Student: The site on this Veillonella ribosomal protein eL8/eL30/eS12/Gadd45 domain-containing protein mixes charged helix side chains, exposed loop backbone and small nonpolar patches. How can a nanobody cover it while replacing the water around those polar groups?

The target sequence: MEIEVLTSAKKTIGAKQTSKAIMRGEVQMVFVANNSDDRVVLPILELCEKHAVPVNQEHSMEELGKAGKIKVKAAAIGVLR

The starting nanobody: QVQLVETGGGLVQAGGSLRLSCVASGGVDSSYAMGWFRQAPGKERDFVAGIGGLSGRLYYQDSVKGRFTISRDNAKNTVYLQMNSLKPEDTAVYYCKAAEMTRRSRSSPEAVWGRGTLVTVSS

Predicted complex (target, then binder):
């Protein structure tokens, strides 16, 4: 799934919101920033592994922030079902 | 194309056991996370148990710990869910799910679901 889908997709922004949505089974896939703090990112990656949720880690926090149309960087964005 | 086929569902009395199988085809390997989810009528699909693709780590929902065991036979590309001490609240359609867990992929392939197998636990 390409980053461009984030323009129109239903999504969660940030690690906390994305983690909750993963646990509820609402997430199709997750974009995880490649330049974020491991303490933020590793718990999300573990949840994705646990729930068999595909992960894309090709993009920076800045790229994810722009793709999600937010004014700040994002460590993670979840694409909702 | 990865495809998943679940078998082993059926009707069983409370306290009984069932073993579910999920046969994967189309290029599944140890990099795939695989697991079981269940959906009771009118409920959302809930996580039950999983095997991490890269880590091999086993995961269980708290309500099934000690009763259910997930395992994988890589030679047969099959994941099993041994369900013991079944309760009426375990009644659901059980779905197998698989996703490739490569962090270096340029593509973000969608997860694959099986068609589901019905488990009914009567009291």
């Amino acid at each position: 799934m390409e980053i461009e889908v984030l323009t129109s997709a239903k999504k969660t922004i940030g690690a906390k919101q994305t983690s909750k949505a993963i646990m509820r089974g609402e997430v199709q896939m997750v974009f995880v920033a490649n330049n974020s703090d491991d303490r933020v990112v590793l718990p999300i990656l573990e949840l994705c592994e646990k729930h068999a949720v595909p992960v894309n880690q090709e993009h920076s926090m800045e790229e994810l922030g722009k793709a999600g149309k937010i004014k700040v960087k994002a460590a993670a964005i979840g694409v909702l079902r | 194309q990865v495809q998943l086929v679940e078998t082993g569902g059926g009707l069983v009395q409370a306290g009984g056991s069932l073993r579910l199988s999920c046969v994967a085809s189309g290029g599944v390997d140890s990099s795939y996370a695989m697991g079981w989810f269940r959906q009771a009528p009118g409920k959302e699909r809930d996580f039950v148990a999983g095997i991490g693709g890269l880590s091999g780590r086993l995961y269980y929902q708290d309500s099934v710990k000690g009763r259910f065991t997930i395992s994988r036979d890589n030679a047969k590309n099959t994941v099993y869910l041994q369900m013991n001490s079944l309760k009426p609240e375990d009644t659901a359609v059980y779905y197998c799910k698989a996703a490739e867990m490569t962090r270096r992929s340029r593509s973000s392939p969608e997860a694959v679901w099986g068609r589901g197998t019905l488990v009914t636990v009567s009291s």

Tutor: Take the swaps in turn, each candidate compared with the parent, meaning the best design so far. All structures and outcomes are computed, with no experimental confirmation. Numbering is sequential along each chain.

Student: In what direction, if any, would Ala33Ser move binding?

Tutor: Upward, by prediction, so it carries forward. This CDR1 alanine rests against target Glu49 and Ala52. Serine keeps both contacts and hydrogen-bonds to the Glu49 backbone, probably satisfying a polar group with little added bulk.

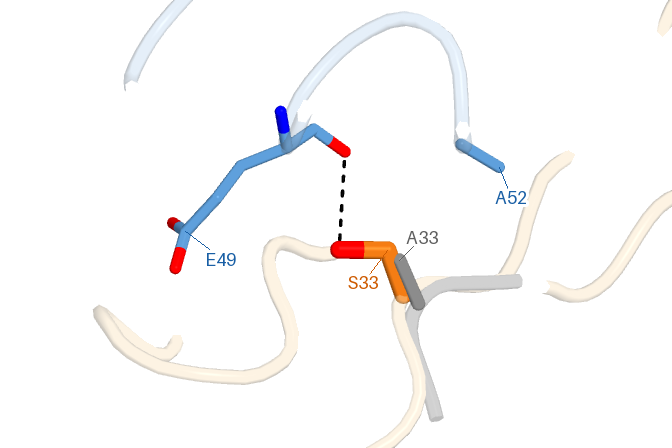
Ala33Ser beside target Glu49 and Ala52, with the old side chain gray, the new orange and target residues blue. Dashes in these pictures mark polar contacts in a single prediction; the description keeps to bonds found in a majority of the models.

Student: Is binding enhanced by Arg106Lys/Ser108Thr?

Tutor: Yes, predicted binding is enhanced, and both swaps stay. In CDR3, residue 106 grazes target Glu58, and as lysine also Glu2, while 108 brushes target Met1 either way. Such faint contacts don't explain the gain.

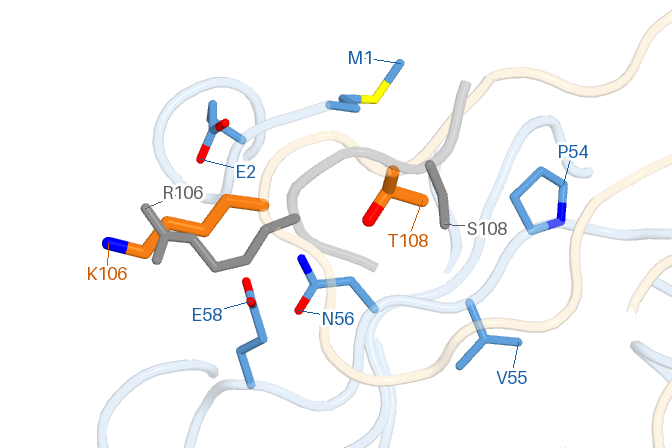
Arg106Lys/Ser108Thr near target Met1, Glu2 and Glu58.

Student: Does Ser55Tyr/Arg57His/Lys97Arg make a better binder?

Tutor: No, a far worse one is predicted, with no reliable placement. In the parent, CDR2's Ser55 hydrogen-bonds to target Glu49 and Arg57 pairs with target Glu46, while CDR3's Lys97 bonds to the target backbone at His51 and Ala52. Disturbing any of these could be responsible.

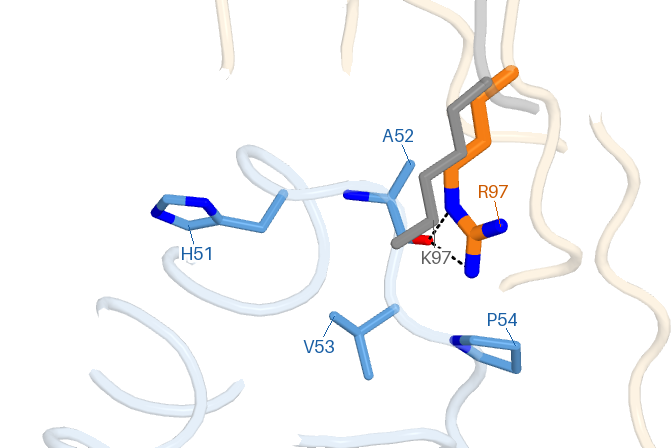
Lys97Arg near target His51 and Ala52.

Student: Is it true that Ser55Thr/Ser105Arg/Ser107Asn would leave binding unaffected?

Tutor: No, modelled binding rises greatly, making this the parent. Thr55 keeps serine's hydrogen bonds to target Glu49 and adds packing, plausibly through its methyl. In CDR3, residue 105 goes from glancing contacts to a backbone hydrogen bond with target Asn56. Residue 107, previously without a steady partner, bonds to the target's Met1 backbone and lies against Glu2. No single swap can take the credit.

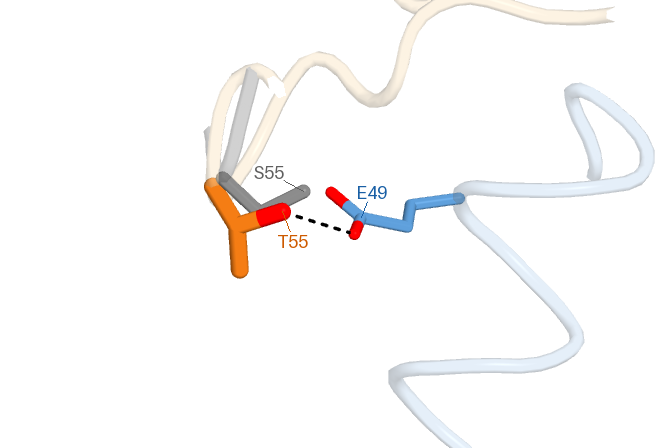
Ser55Thr beside target Glu49.

Student: I'm deciding whether to order Ser33Ala. Is it better or worse than the parent?

Tutor: Worse; expected binding drops, so serine stays. Alanine still touches target Ala52 but loses the packing and backbone bond at Glu49, supporting the idea that the hydroxyl matters.

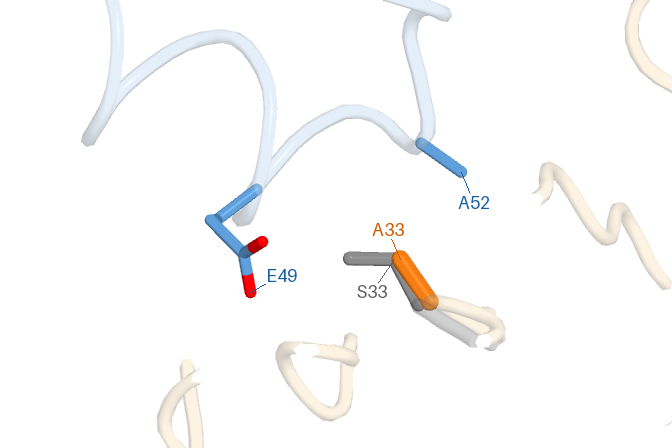
Ser33Ala beside target Glu49 and Ala52.

Student: Which way, if any, would Thr108Val move binding?

Tutor: Sharply downward in the prediction, leaving no dependable pose. Thr108 now pairs backbones with target Met1, touches Met29 and hydrogen-bonds to Asn56. Valine is similarly shaped but lacks the hydroxyl, so losing that last bond is the likely cause.

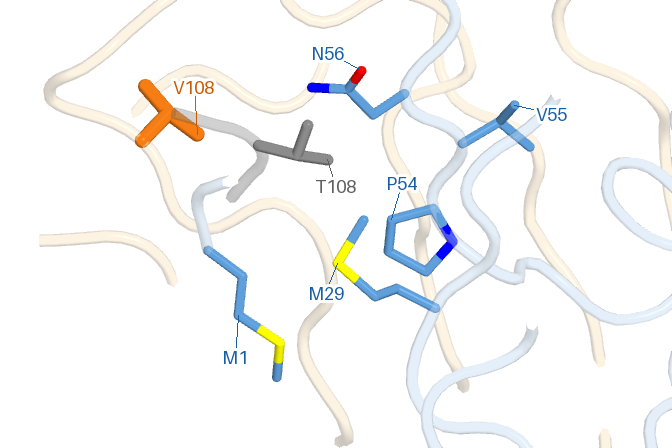
Thr108Val laid onto the parent's pose, near target Met1, Met29 and Asn56.

Student: Does Gly53Asp enhance binding?

Tutor: No, computed binding is greatly diminished, and the pose becomes uncertain. This CDR2 glycine bonds through its backbone to target Glu49. Aspartate may crowd that spot and repel the glutamate.

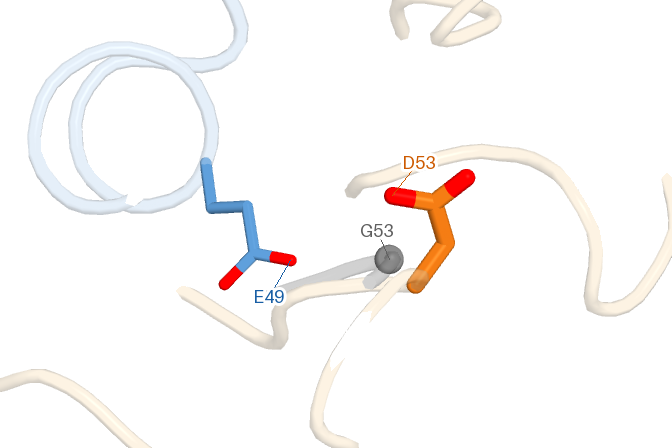
Gly53Asp beside target Glu49.

Student: Does Gly53Asn make a better binder?

Tutor: No, a far worse one by prediction, again without a settled pose. Asparagine is neutral, so repulsion can't explain both results. The backbone bond to target Glu49 probably depends on glycine's size or flexibility.

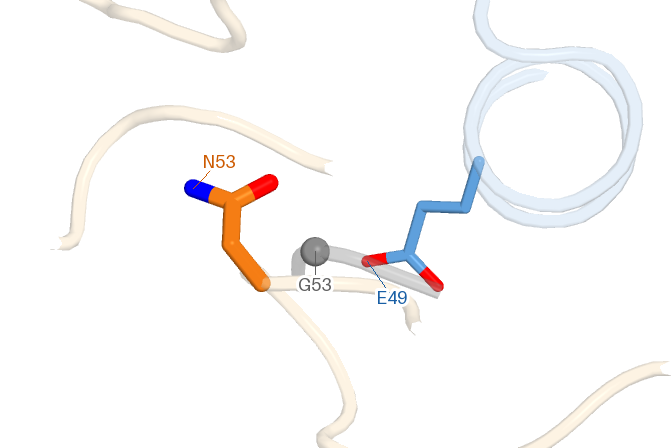
Gly53Asn beside target Glu49.

Student: Would Asn107His leave binding unaffected?

Tutor: No, predicted binding drops steeply. Histidine loses asparagine's hold on target Met1 and Glu2, and binder Arg103 shifts from target Leu45 and Gln57 toward Asn56 and Glu58. The ring may fit poorly and displace CDR3.

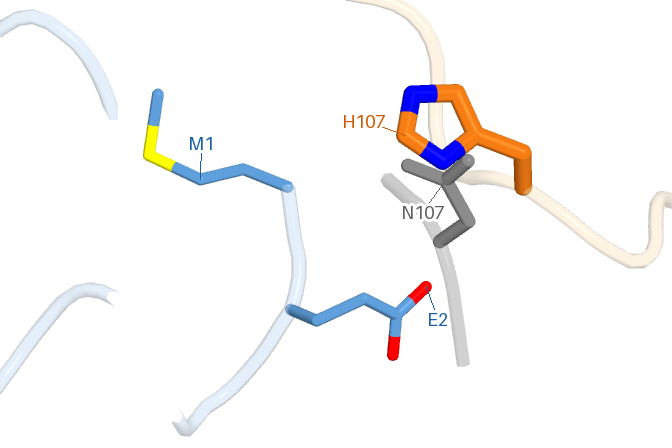
Asn107His near target Met1 and Glu2.

Student: Would Gly50Phe/Asn107Met be a better or worse one to order?

Tutor: Far worse, as modelled, with no trustworthy pose. CDR2's Gly50 only skims target Lys50 and may lack room for a ring, while methionine's side chain can't reproduce asparagine's bond to target Met1. Either could contribute.

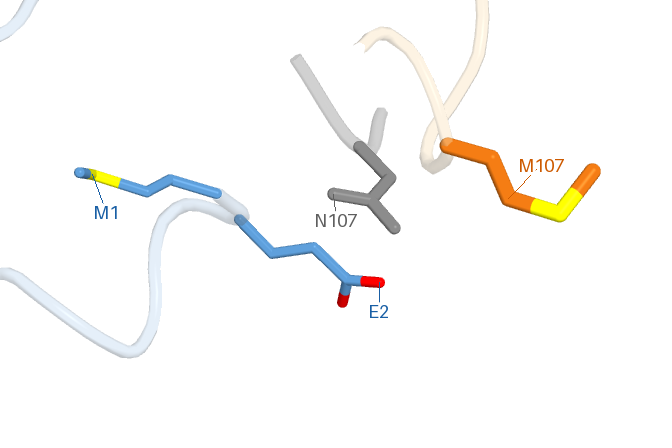
Asn107Met laid onto the parent's pose, near target Met1 and Glu2.

Student: In what direction would Leu54Tyr/Tyr59Trp/Arg105His move binding?

Tutor: Downward, by prediction. In CDR2, Tyr54 keeps target Glu49 but loses leucine's contact with Leu45. Trp59 still meets target Glu49 and Lys50 but gives up the Glu46 contact and the Glu49 hydrogen bond. His105 retains the backbone bond to target Asn56, so the CDR2 swaps seem likelier causes.

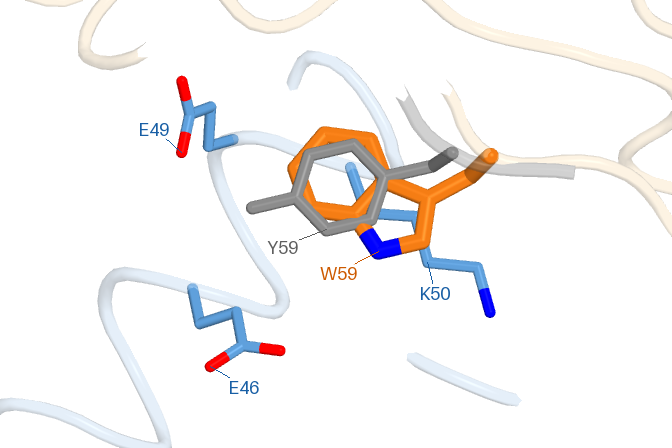
Tyr59Trp beside target Glu46, Glu49 and Lys50.

Student: Is binding enhanced by Gly52Tyr?

Tutor: No, expected binding is much diminished, and no clear pose emerges. CDR2's Gly52 lies just within reach of target Glu49, where a side chain might disrupt the surrounding hydrogen bonds.

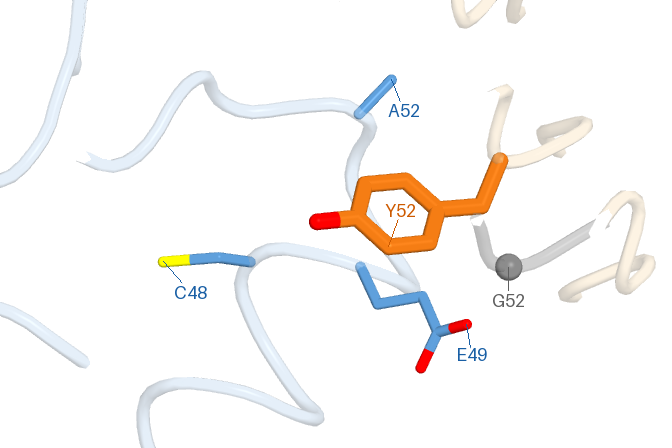
Gly52Tyr near target Cys48, Glu49 and Ala52.

Student: Does Gly50Arg/Arg57His/Arg105Tyr improve the binder?

Tutor: No, it is predicted to be far worse and can't be placed reliably. Histidine, shorter and mostly neutral, probably forfeits Arg57's salt bridge to target Glu46, and Arg50 would bring bulk and positive charge near target Lys50. Whether Tyr105 keeps the backbone bond to target Asn56 is unknown.

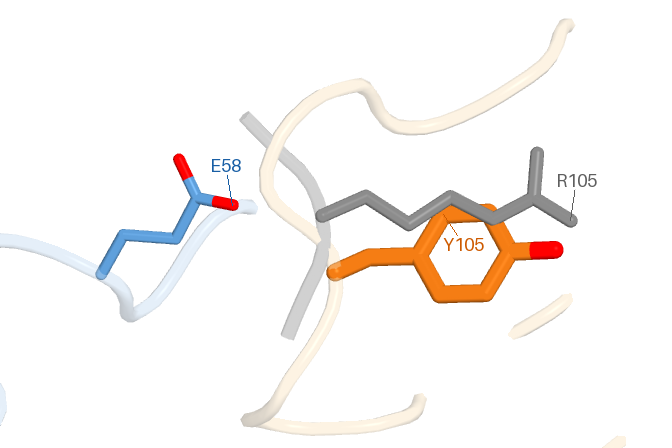
Arg105Tyr near target Glu58.

Student: Is it true that Gly52Gln would leave binding unaffected?

Tutor: No, computed binding falls heavily, with the pose unresolved. Flexible glutamine fares like tyrosine, suggesting that this spot beside target Glu49 needs glycine's smallness or backbone freedom.

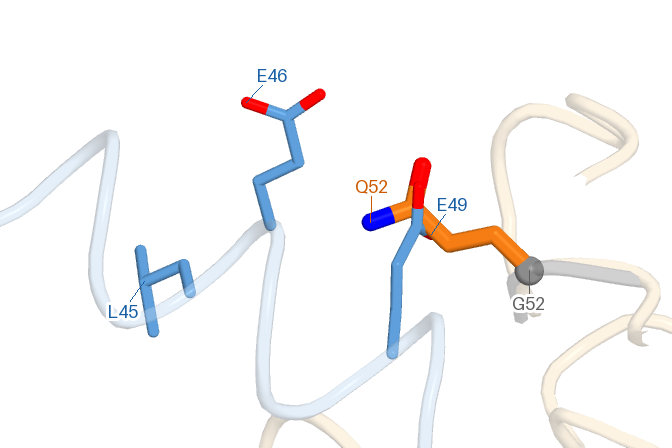
Gly52Gln laid onto the parent's pose, near target Leu45, Glu46 and Glu49.

Student: If I order Ala111Leu, should I expect better or worse binding?

Tutor: Far worse, by prediction, with no convincing pose. The methyl of CDR3's Ala111 sits against the ring of target Pro54, and leucine probably overfills that space.

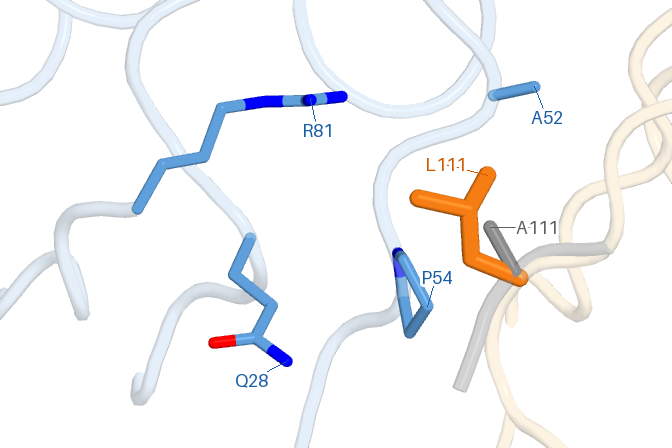
Ala111Leu laid onto the parent's pose, near target Gln28, Ala52 and Pro54.

Student: Which way would Arg57Glu/Tyr59Gln/Ala111Val move binding?

Tutor: Steeply downward, as modelled, leaving the placement doubtful. Glu57 would face target Glu46 with like charge, Gln59 removes a ring spanning target Glu46, Glu49 and Lys50, and Val111 adds bulk at target Pro54. Their effects can't be separated.

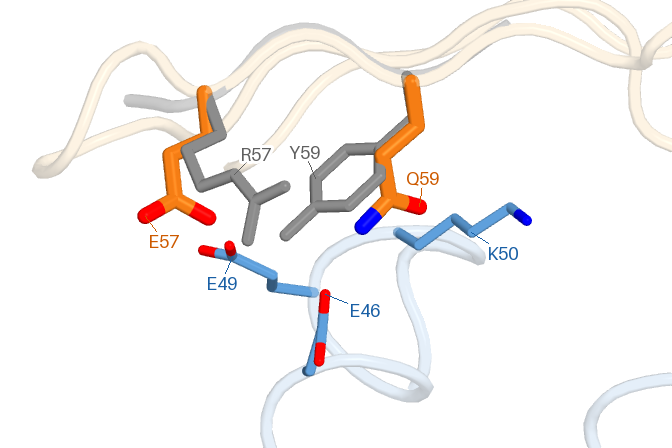
Arg57Glu/Tyr59Gln laid onto the parent's pose, near target Glu46, Glu49 and Lys50.

Student: Is binding enhanced by Thr102Asn?

Tutor: Yes, predicted binding is enhanced, and this becomes the parent. Either residue at this CDR3 position only brushes target Val55, and binder Met101 loses its contact with target Cys48. The contacts leave the gain unexplained.

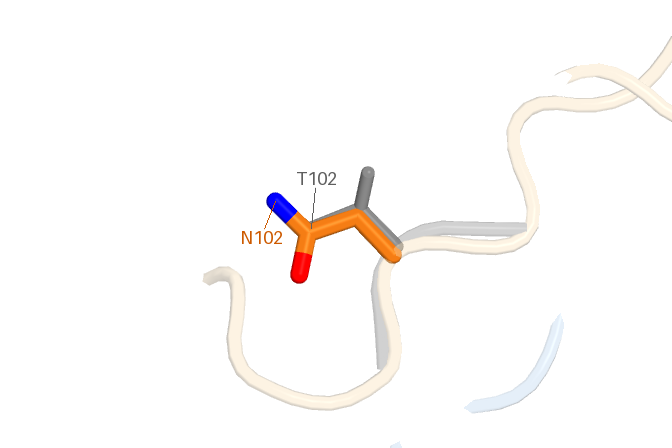
Thr102Asn, with no target residue close enough to draw.

Student: Does Asn107Val make a better binder?

Tutor: No, it's about the same by prediction, so asparagine stays. Valine loses the bond to target Met1 but still leans on Glu2. That bond appears dispensable here, so histidine's trouble more likely involves shape or lost packing.

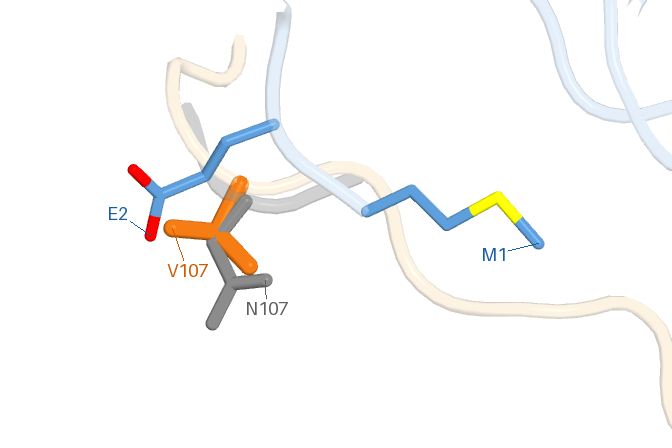
Asn107Val near target Met1 and Glu2.

Student: Would Met101Phe/Arg103Gly/Lys106Arg leave binding unaffected?

Tutor: No, modelled binding drops greatly. In CDR3, residue 101 moves from target Glu49 to Leu45 and Val55. Gly103 keeps backbone pairing with target Gln57 but loses arginine's additional bond there and its packing against Leu45 and Val55. Binder Ser33 also loses its bond to target Glu49. Arg106 gains salt bridges to target Glu2 and Glu4, apparently too little compensation.

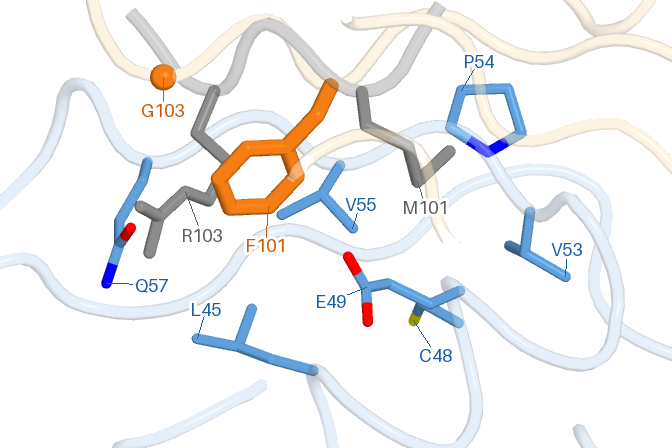
Met101Phe/Arg103Gly near target Leu45, Glu49, Val55 and Gln57.

Student: Which candidate is best overall?

Tutor: The one carrying Ala33Ser/Ser55Thr/Thr102Asn/Ser105Arg/Arg106Lys/Ser107Asn/Ser108Thr. It is predicted to bind far better than the start, with a confidently modelled interface.

Its sequence: QVQLVETGGGLVQAGGSLRLSCVASGGVDSSYSMGWFRQAPGKERDFVAGIGGLTGRLYYQDSVKGRFTISRDNAKNTVYLQMNSLKPEDTAVYYCKAAEMNRRRKNTPEAVWGRGTLVTVSS

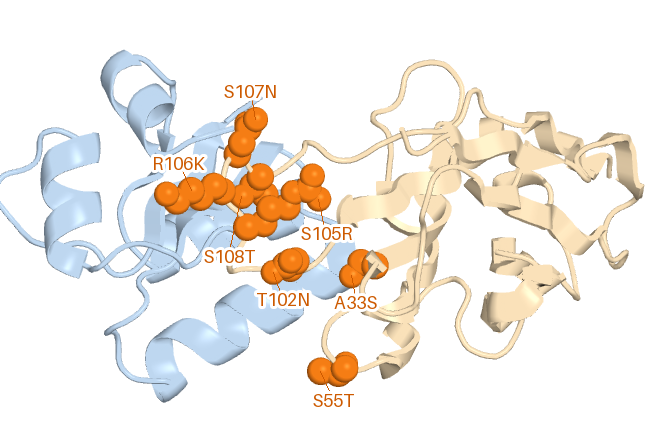
The final complex, target pale blue and binder pale orange, with side chains that differ from the start as orange spheres.

Student: What does this target want from a binder?

Tutor: Along the helix, the predictions favor surrounding target Glu49 with hydrogen bonds, from hydroxyl-bearing Ser33, Thr55 and Tyr59 and the CDR2 backbone, with positive Arg57 facing target Glu46. The framework rings Phe37 and Phe47 cover target His51, whose backbone meets binder Lys97.

Along the target's loops, they favor a small hydroxyl side chain at binder 108 for target Asn56 and alanine at 111 against target Pro54. A long Arg103 reaching target Leu45, Val55 and Gln57 probably helps, though no swap isolates it. Binder 107 accepts asparagine or valine.

They disfavor side chains on binder Gly52 and Gly53, histidine at 107, extra bulk at 111, and removing the hydroxyl at 33 or 108.